The starting design is a 63-residue minibinder that lays two helices against a bacterial DUF1788 domain-containing protein.

Target sequence: MSSLESTFELLRSQLKGTDALNPAKSDPVFYFIHAPEETLELKQKLPLWAAKLRQDDLQVQTASMAELAWKIIDQSGRWESWLEAEPDAEPTEINSAMRDVLRGDDGLIGEVAALVSEPVENRVLFLTDTGLLHPYFRVRTLESGLHDRVKVPMVIFYPGKRSGQYGLKFLGFYSVDGNYRSTLVGGTA

Starting design: MTREEKIIAYLKFFKSFVKGKGPEKVTESAIELKKAFIQNESEKVKKKAEEILDEALKEIEKR

Backbone model:
Amino acid sequence: MSSLESTFELLRSQLKGTDALNPAKSDPVFYFIHAPEETLELKQKLPLWAAKLRQDDLQVQTASMAELAWKIIDQSGRWESWLEAEPDAEPTEINSAMRDVLRGDDGLIGEVAALVSEPVENRVLFLTDTGLLHPYFRVRTLESGLHDRVKVPMVIFYPGKRSGQYGLKFLGFYSVDGNYRSTLVGGTA
Amino acid sequence: MTREEKIIAYLKFFKSFVKGKGPEKVTESAIELKKAFIQNESEKVKKKAEEILDEALKEIEKR
């Protein structure tokens, strides 16, 4: 009935497809596109949707992009130094440092790859909180870094809208991201 | 640092980014995403986080 519920049923249908769980076919990446304003409703529905997929005999694992990013910052040891600098720092200094930490040594891409690079029968990853990392990390960077590394079907919950059949606009206003290798659901396309 | 302290630190860094007019465009949608994220946090954390996010929103509205 709701826009999000209709989008979920379409996703559920796509995950039942013959090739969706076959890692030999290609990178099985799915984008669940929703308006940024729907984010709270989405977060409330995710546990129910995971339960429905488990009734379809899928192992649903959920991973937060925010928590993965904070894990990387923990490992870098930079929290306290950035906090000390923040009141007096030039605004771009911490921003640049955070981008470097999240992208260095495979960084956030590596954390996601660790969840999806080895095949697991019937597992599906829900990748959430992708919009929380704006402006420090873009989903397009993740997609390019995961080329040929996704062996577990991964659903990326994407706050934005579609632009044409294959394009995505992060938060509705960024330039179009091309995404020809992934299945898109939602976003009024 | 505790998880709660990390959330607050992260939001302070975001506010500094908004004030600095970095290369990425920031809009009300970015504020909404962060407000949605904190809804399950303690009232203490939510109150402080919302103060920071409201300050960031004021900076966006000056643009």
């Amino acid at each position: 009935m709701s826009s999000l519920e209709s989008t979920f049923e379409l996703l559920r249908s796509q995950l039942k497809g013959t090739d969706a769980l076959n890692p030999a076919k290609s990178d099985p990446v799915f984008y669940f596109i929703h308006a940024p304003e729907e984010t709270l409703e989405l977060k409330q529905k995710l546990p129910l949707w995971a339960a429905k997929l488990r009734q379809d005999d899928l192992q649903v694992q959920t991973a937060s992009m925010a928590e993965l990013a904070w894990k990387i910052i923990d490992q870098s040891g930079r929290w306290e130094s950035w906090l000390e600098a923040e009141p007096d720092a030039e605004p771009t200094e911490i921003n640049s440092a955070m981008r470097d930490v999240l992208r260095g040594d495979d960084g956030l891409i590596g954390e996601v790859a660790a969840l999806v690079s080895e095949p697991v029968e019937n597992r599906v990853l829900f990748l959430t909180d992708t919009g929380l990392l704006h402006p420090y990390f873009r989903v397009r960077t993740l997609e390019s870094g995961l080329h040929d590394r996704v062996k577990v079907p991964m659903v990326i919950f994407y706050p934005g809208k579609r632009s044409g059949q294959y394009g995505l606009k992060f938060l509705g206003f960024y330039s179009v991201d091309g995404n020809y290798r992934s299945t898109l659901v939602g976003g009024t396309a | 640092m505790t998880r709660e302290e990390k959330i607050i630190a992260y939001l302070k860094f975001f506010k500094s980014f908004v004030k600095g007019k970095g290369p990425e465009k920031v809009t009300e949608s970015a504020i909404e995403l962060k407000k949605a994220f904190i809804q399950n946090e303690s009232e203490k954390v939510k109150k402080k986080a919302e103060e920071i996010l409201d300050e960031a929103l004021k900076e966006i509205e000056k643009r």

The binder's first helix runs along target W70, W79 and L83 toward P135 and Y136, with salt bridges from binder R3 and K6 to target E67 and D74. Its second helix lies across target P36, T39, L40 and L132. All structures and binding changes here are computed predictions, with nothing measured in the laboratory.

A9S alters a first-helix alanine that rests on target W79 and L83. For this mutant, predicted affinity stays about level with the starting design. Serine keeps both contacts, probably because it is nearly as small, and the substitution is not retained.

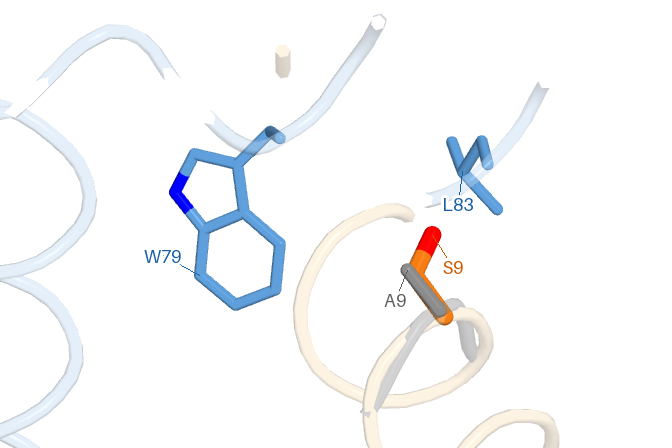
A9S beside target W79 and L83, with the old side chain gray, the new one orange and target residues blue. Throughout, dashed lines are the polar contacts of just the one model drawn; the discussion ignores those that don't recur across predictions.

M1L/L33N/K34E changes the terminal methionine, on target W79 and L83, and two second-helix residues. Binder L33 touches target P36, T39, G131, P159 and L171, while K34 lies on target L132 and hydrogen-bonds to the backbone at L132 and H134. I would call the combination neutral for predicted binding. Leucine keeps only W79, asparagine only G131, and glutamate hardly reaches the target. The lost contacts may be dispensable, though the substitutions could offset one another.

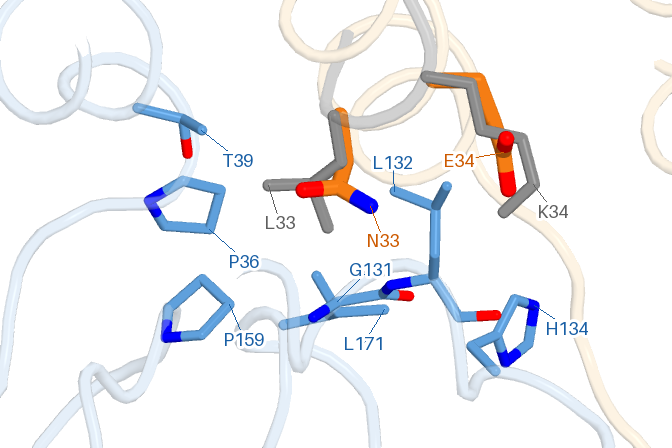
L33N and K34E with target P36, T39, G131, L132, H134, P159 and L171.

K6V replaces the first-helix lysine that pairs with target D74 and lies against W79. The mutant is expected to fall far short of the best design so far in binding. Valine makes no stable contact, and the distant binder L33 loses target P36 and L171. A short, uncharged side chain apparently cannot supply what helps seat the binder here.

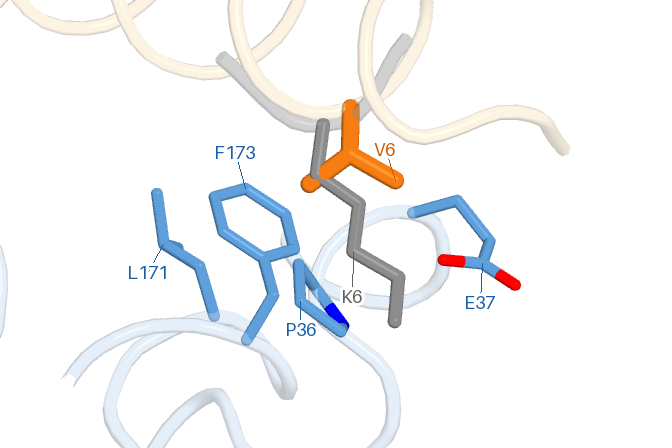
K6V, with the old binder laid onto the new pose and target P36, E37, L171 and F173 drawn.

F37Q removes a second-helix ring that sits among target A66, W70, D129 and L132. Against the best design so far, it ranks much lower for predicted binding. The binder has no reliable placement, so new contacts cannot be described. Glutamine is probably too polar to stand in for a ring between tryptophan and leucine.

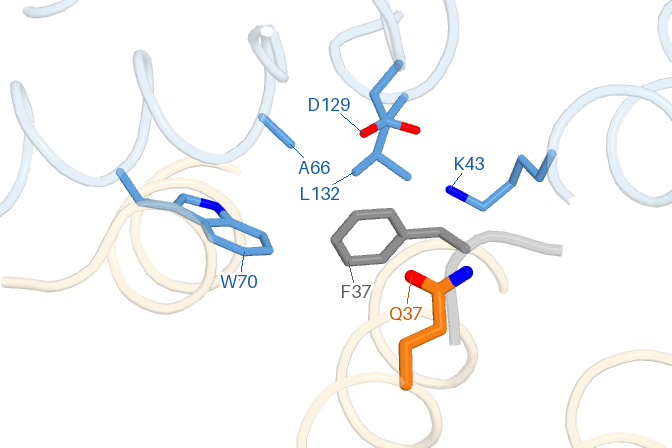
F37Q laid onto the earlier pose, with target K43, A66, W70, D129 and L132.

K6L puts leucine in place of the lysine that meets target D74 and W79. With this substitution, modelled affinity slips. Leucine contacts target W70, D74 and W79 but cannot form the salt bridge. The loss is smaller than with valine, suggesting that packing recovers part of the lysine's contribution.

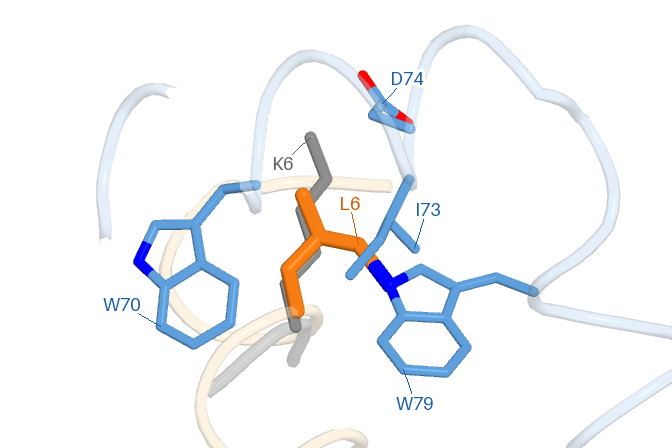
K6L with target W70, I73, D74 and W79.

F14M changes a first-helix residue whose ring touches target P135 and whose backbone hydrogen-bonds to Y136. For this mutant, computed affinity is essentially unchanged. Methionine keeps the hydrogen bond and gives up P135, while binder Y10 gains target I73. The ring seems to be replaceable.

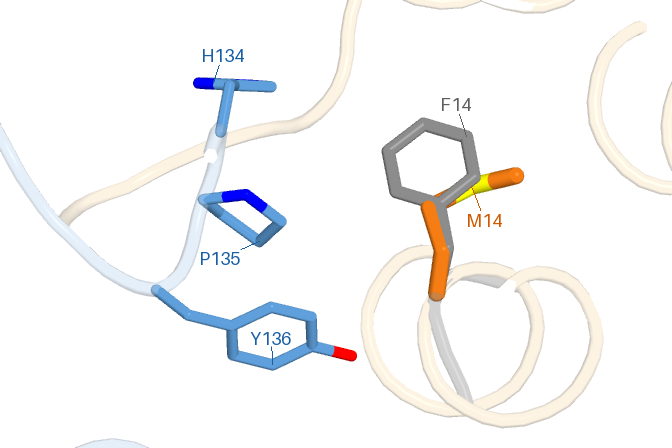
F14M with target H134, P135 and Y136.

F13N replaces a first-helix ring surrounded by target W79, W82, L83, E86, I94 and M98, at a position whose backbone also bonds to Y136. I would call it a setback for predicted binding. Asparagine reaches only I94. New contacts from binder K12 and S16 to target E86 apparently cannot compensate for vacating a largely hydrophobic pocket.

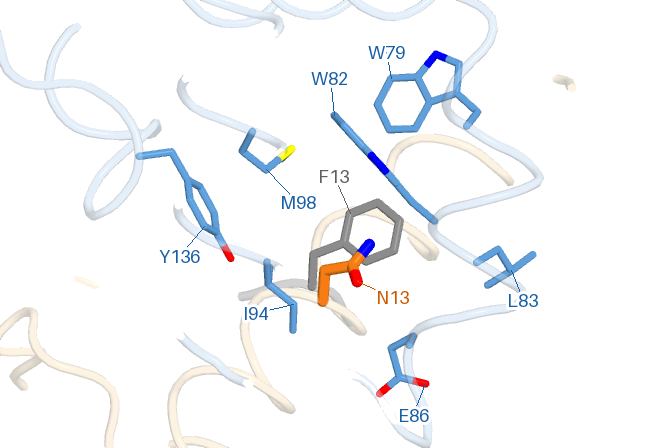
F13N with target W79, W82, L83, E86, I94, M98 and Y136.

F37E puts a charge in place of the ring among target A66, W70, D129 and L132. The mutant is expected to bind far more weakly than the best design so far. As with glutamine, no dependable pose emerges. Both results suggest that the site needs nonpolar bulk, and glutamate may also be repelled by target D129.

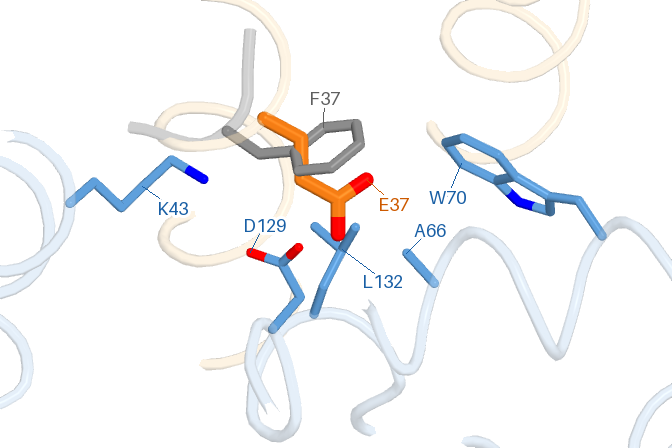
F37E laid onto the earlier pose, with target K43, A66, W70, D129 and L132.

K6L/E24D/A36V combines leucine at binder position 6 with two other substitutions. Loop residue E24 pairs with target R99, touches P135 and hydrogen-bonds to Y174, while second-helix A36 rests on target T39 and L40. The mutant ranks below the best design so far for predicted binding. Leucine again lacks the salt bridge, the shorter aspartate holds no lasting contact, and valine keeps both of alanine's partners. K6L alone gives a similar decline, so the other two show no clear additional cost.

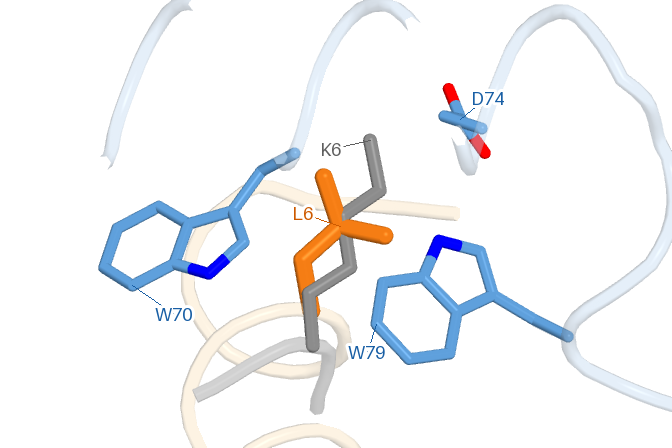
K6L in the triple mutant, with target W70, D74 and W79.

K6G removes the side chain that meets target D74 and W79 altogether. Modelled affinity drops steeply. Glycine only grazes target W70 and W79, and a new backbone hydrogen bond from binder M1 to D74 appears a poor replacement. Besides losing charge and packing, glycine may loosen the helix.

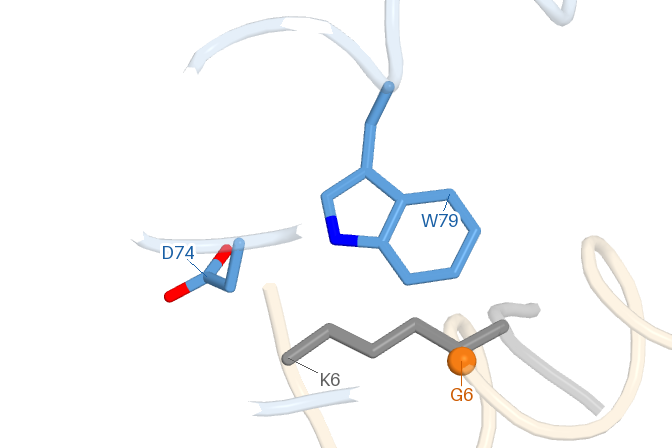
K6G with target D74 and W79.

K6R/F17Y/E32K alters the lysine paired with target D74, a first-helix ring on target N95 and P135, and a second-helix glutamate near the like charge of target E37. For this mutant, predicted affinity stays level. Arginine preserves the salt bridge and W79 contact and adds W70, tyrosine adds target Y136, and the new lysine finds no steady partner. Although arginine is not tested alone, the result fits a need for a long, positive side chain at position 6.

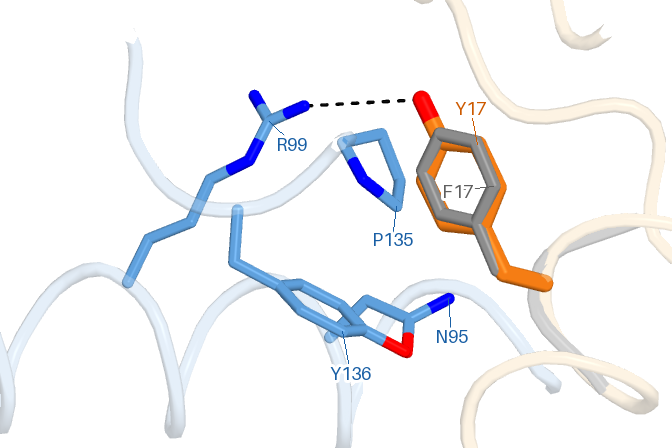
F17Y with target N95, R99, P135 and Y136.

K6L/V26T/A36F replaces the lysine at target D74, a loop valine that just brushes target H134, and the alanine on target T39 and L40. I would call this a heavy loss for predicted binding. Leucine packs as before, threonine reaches target F173, and phenylalanine touches target E37 and T39 but leaves L40. The decline exceeds that of K6L alone, implicating one or both companions. The ring may be too large for alanine's place.

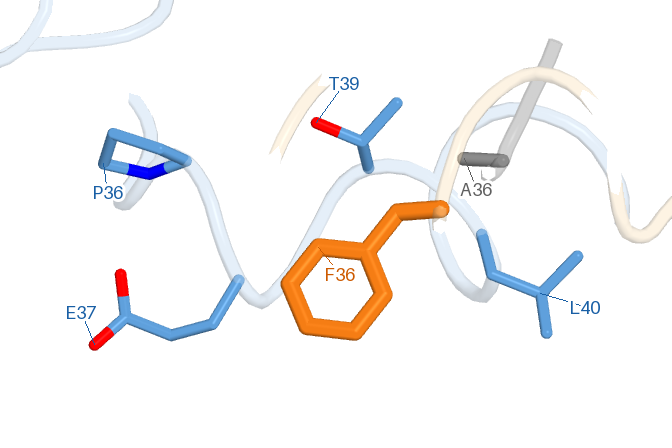
A36F with target P36, E37, T39 and L40.

K34F replaces the second-helix lysine that lies on target L132 and bonds to the backbone at L132 and H134. The mutant is expected to surpass the best design so far in binding, and K34F is carried forward. Phenylalanine keeps the L132 contact without the hydrogen bonds, and binder F13 and S16 lose their bonds to target Y136 and E86. The contacts alone do not explain the gain, but a ring may cover the leucine better and cost less to bury than a charge.

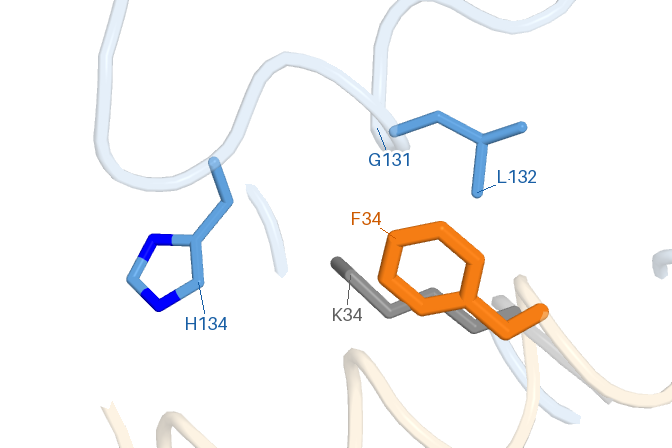
K34F with target G131, L132 and H134.

R3W, made on the K34F design, replaces the first-helix arginine paired with target E67. Compared with that design, it ranks lower for predicted binding. Tryptophan lies against target E67 and W70, while binder S16 loses its packing on target E86. The added aromatic contact apparently does not repay the missing salt bridge.

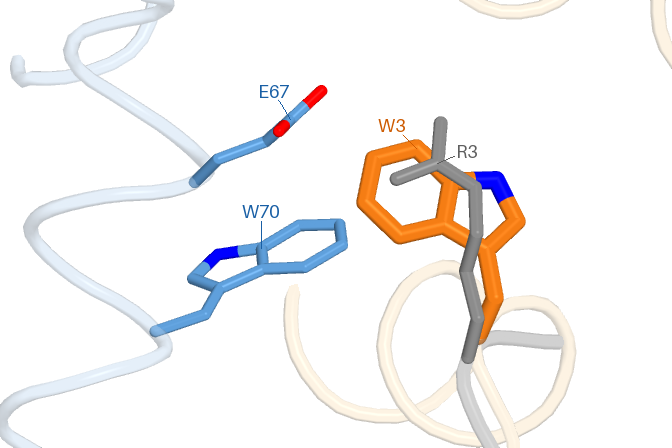
R3W with target E67 and W70.

F17V/A30E/L33P changes binder F17, now touching target P135, along with A30, which scarcely meets target H134, and L33, on target P36, T39, G131, P159 and L171. Modelled affinity climbs, and all three substitutions join K34F in the best design so far. Valine contacts target I94, N95, P135 and Y136. Glutamate hydrogen-bonds to target H134 and lies against F173, while proline keeps only G131 and L171. Binder Y10 also gains target I73 and L132. The new hydrogen bond and a closer fit of the first helix could both help, but no substitution can be credited separately.

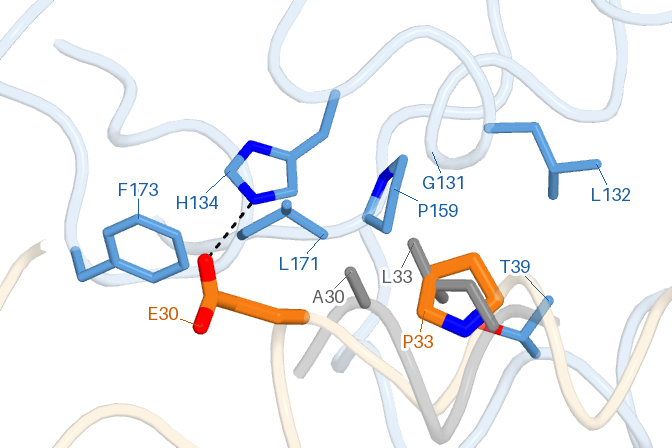
L33P and A30E with target T39, G131, L132, H134, P159, L171 and F173.

I7K changes a first-helix isoleucine resting on target W70. For this mutant, predicted affinity falls below the best design so far. Lysine still touches W70, but binder Y10 loses target I73, and F14 loses target H134 and P135. A compact hydrophobic side chain may position this helix better than a flexible, charged one.

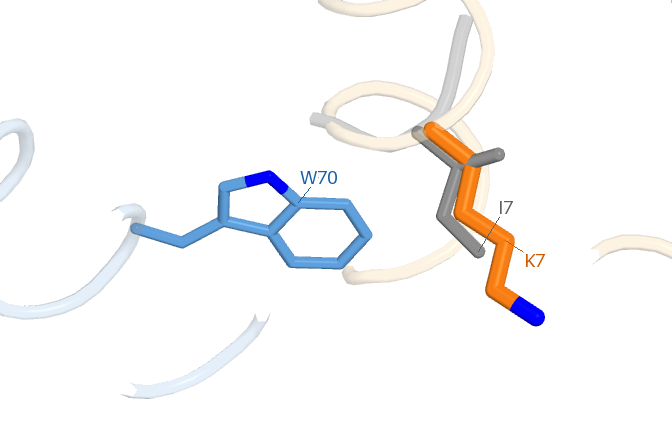
I7K with target W70.

I7L/F13Q/A36F alters the isoleucine on target W70, the ring among target W79, W82, L83, E86 and M98, and the alanine on target T39 and L40. I would call it a severe setback for predicted binding. The pose is too uncertain to assign contacts. F13Q and A36F are plausible causes, since a polar residue at 13 and a ring at 36 both appear in earlier declines, but neither is isolated here.

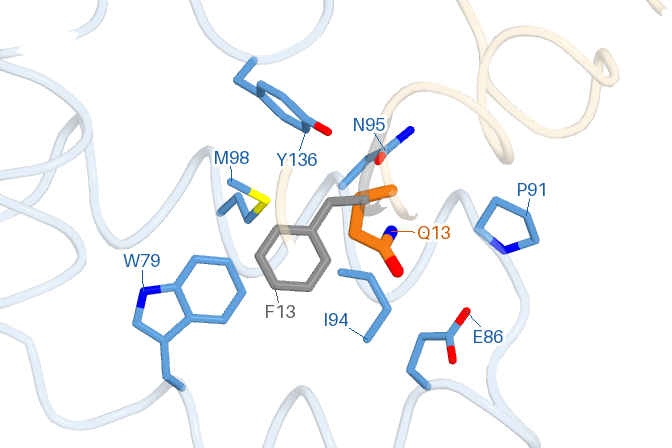
F13Q with target W79, E86, P91, I94, N95, M98 and Y136.

I7V/F14L/F37L trims three hydrophobic residues: I7 on target W70, F14 on target H134 and P135, and F37 on target W70, D129 and L132. The mutant is expected to roughly equal the best design so far in binding, and it is not retained. Valine keeps W70, leucine at 14 only skims target Y136, and leucine at 37 holds W70 and L132. Set beside the glutamine and glutamate mutants, this suggests that position 37 needs hydrophobic character more than an aromatic ring.

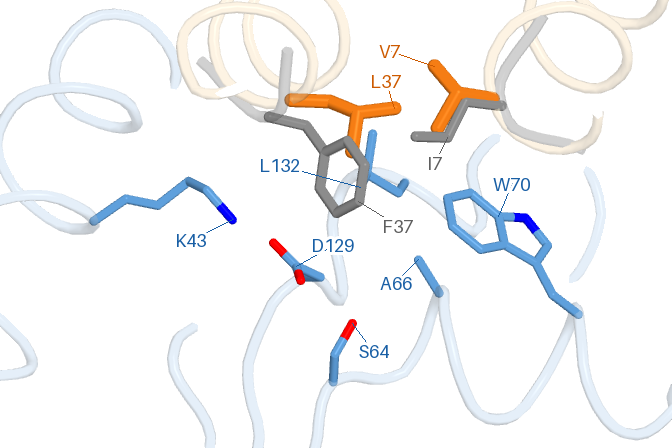
F37L and I7V with target K43, S64, A66, W70, D129 and L132.

The best design overall is F17V/A30E/L33P/K34F. It has a confidently modelled interface and is predicted to bind far better than the starting design.

Final design: MTREEKIIAYLKFFKSVVKGKGPEKVTESEIEPFKAFIQNESEKVKKKAEEILDEALKEIEKR

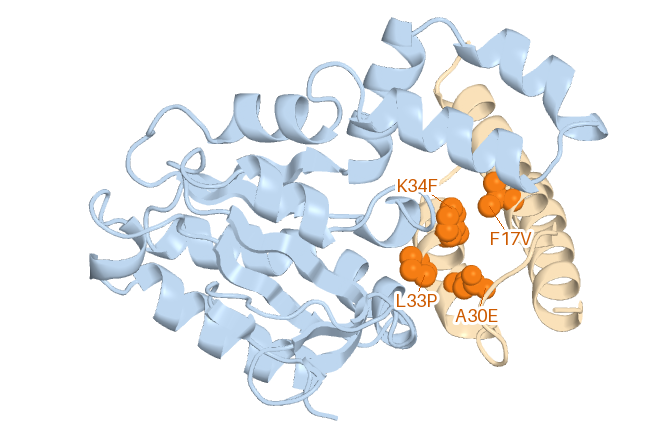
The whole final complex, with the target pale blue, the binder pale orange and side chains that differ from the start as orange spheres.

For this target, the predictions favor hydrophobic anchors on both binder helices: phenylalanine at 13 in the pocket around target W79, W82 and M98, and phenylalanine or possibly leucine at 37 between target W70 and L132. They also favor a compact hydrophobic residue at 7 against target W70 and phenylalanine at 34 on target L132. Binder Y10 contacts both of those target residues, though it is never varied. Long, positive side chains are preferred at binder positions 3 and 6, opposite target E67 and D74. Valine at 17, glutamate at 30 and proline at 33 are supported as a set, while positions 9 and 14 tolerate the conservative changes tried. The substitutions to avoid are polar residues at 13 or 37, lysine at 7, loss of the charge at 3 or 6 (especially to a short side chain at 6) and, less certainly, a bulky ring at 36.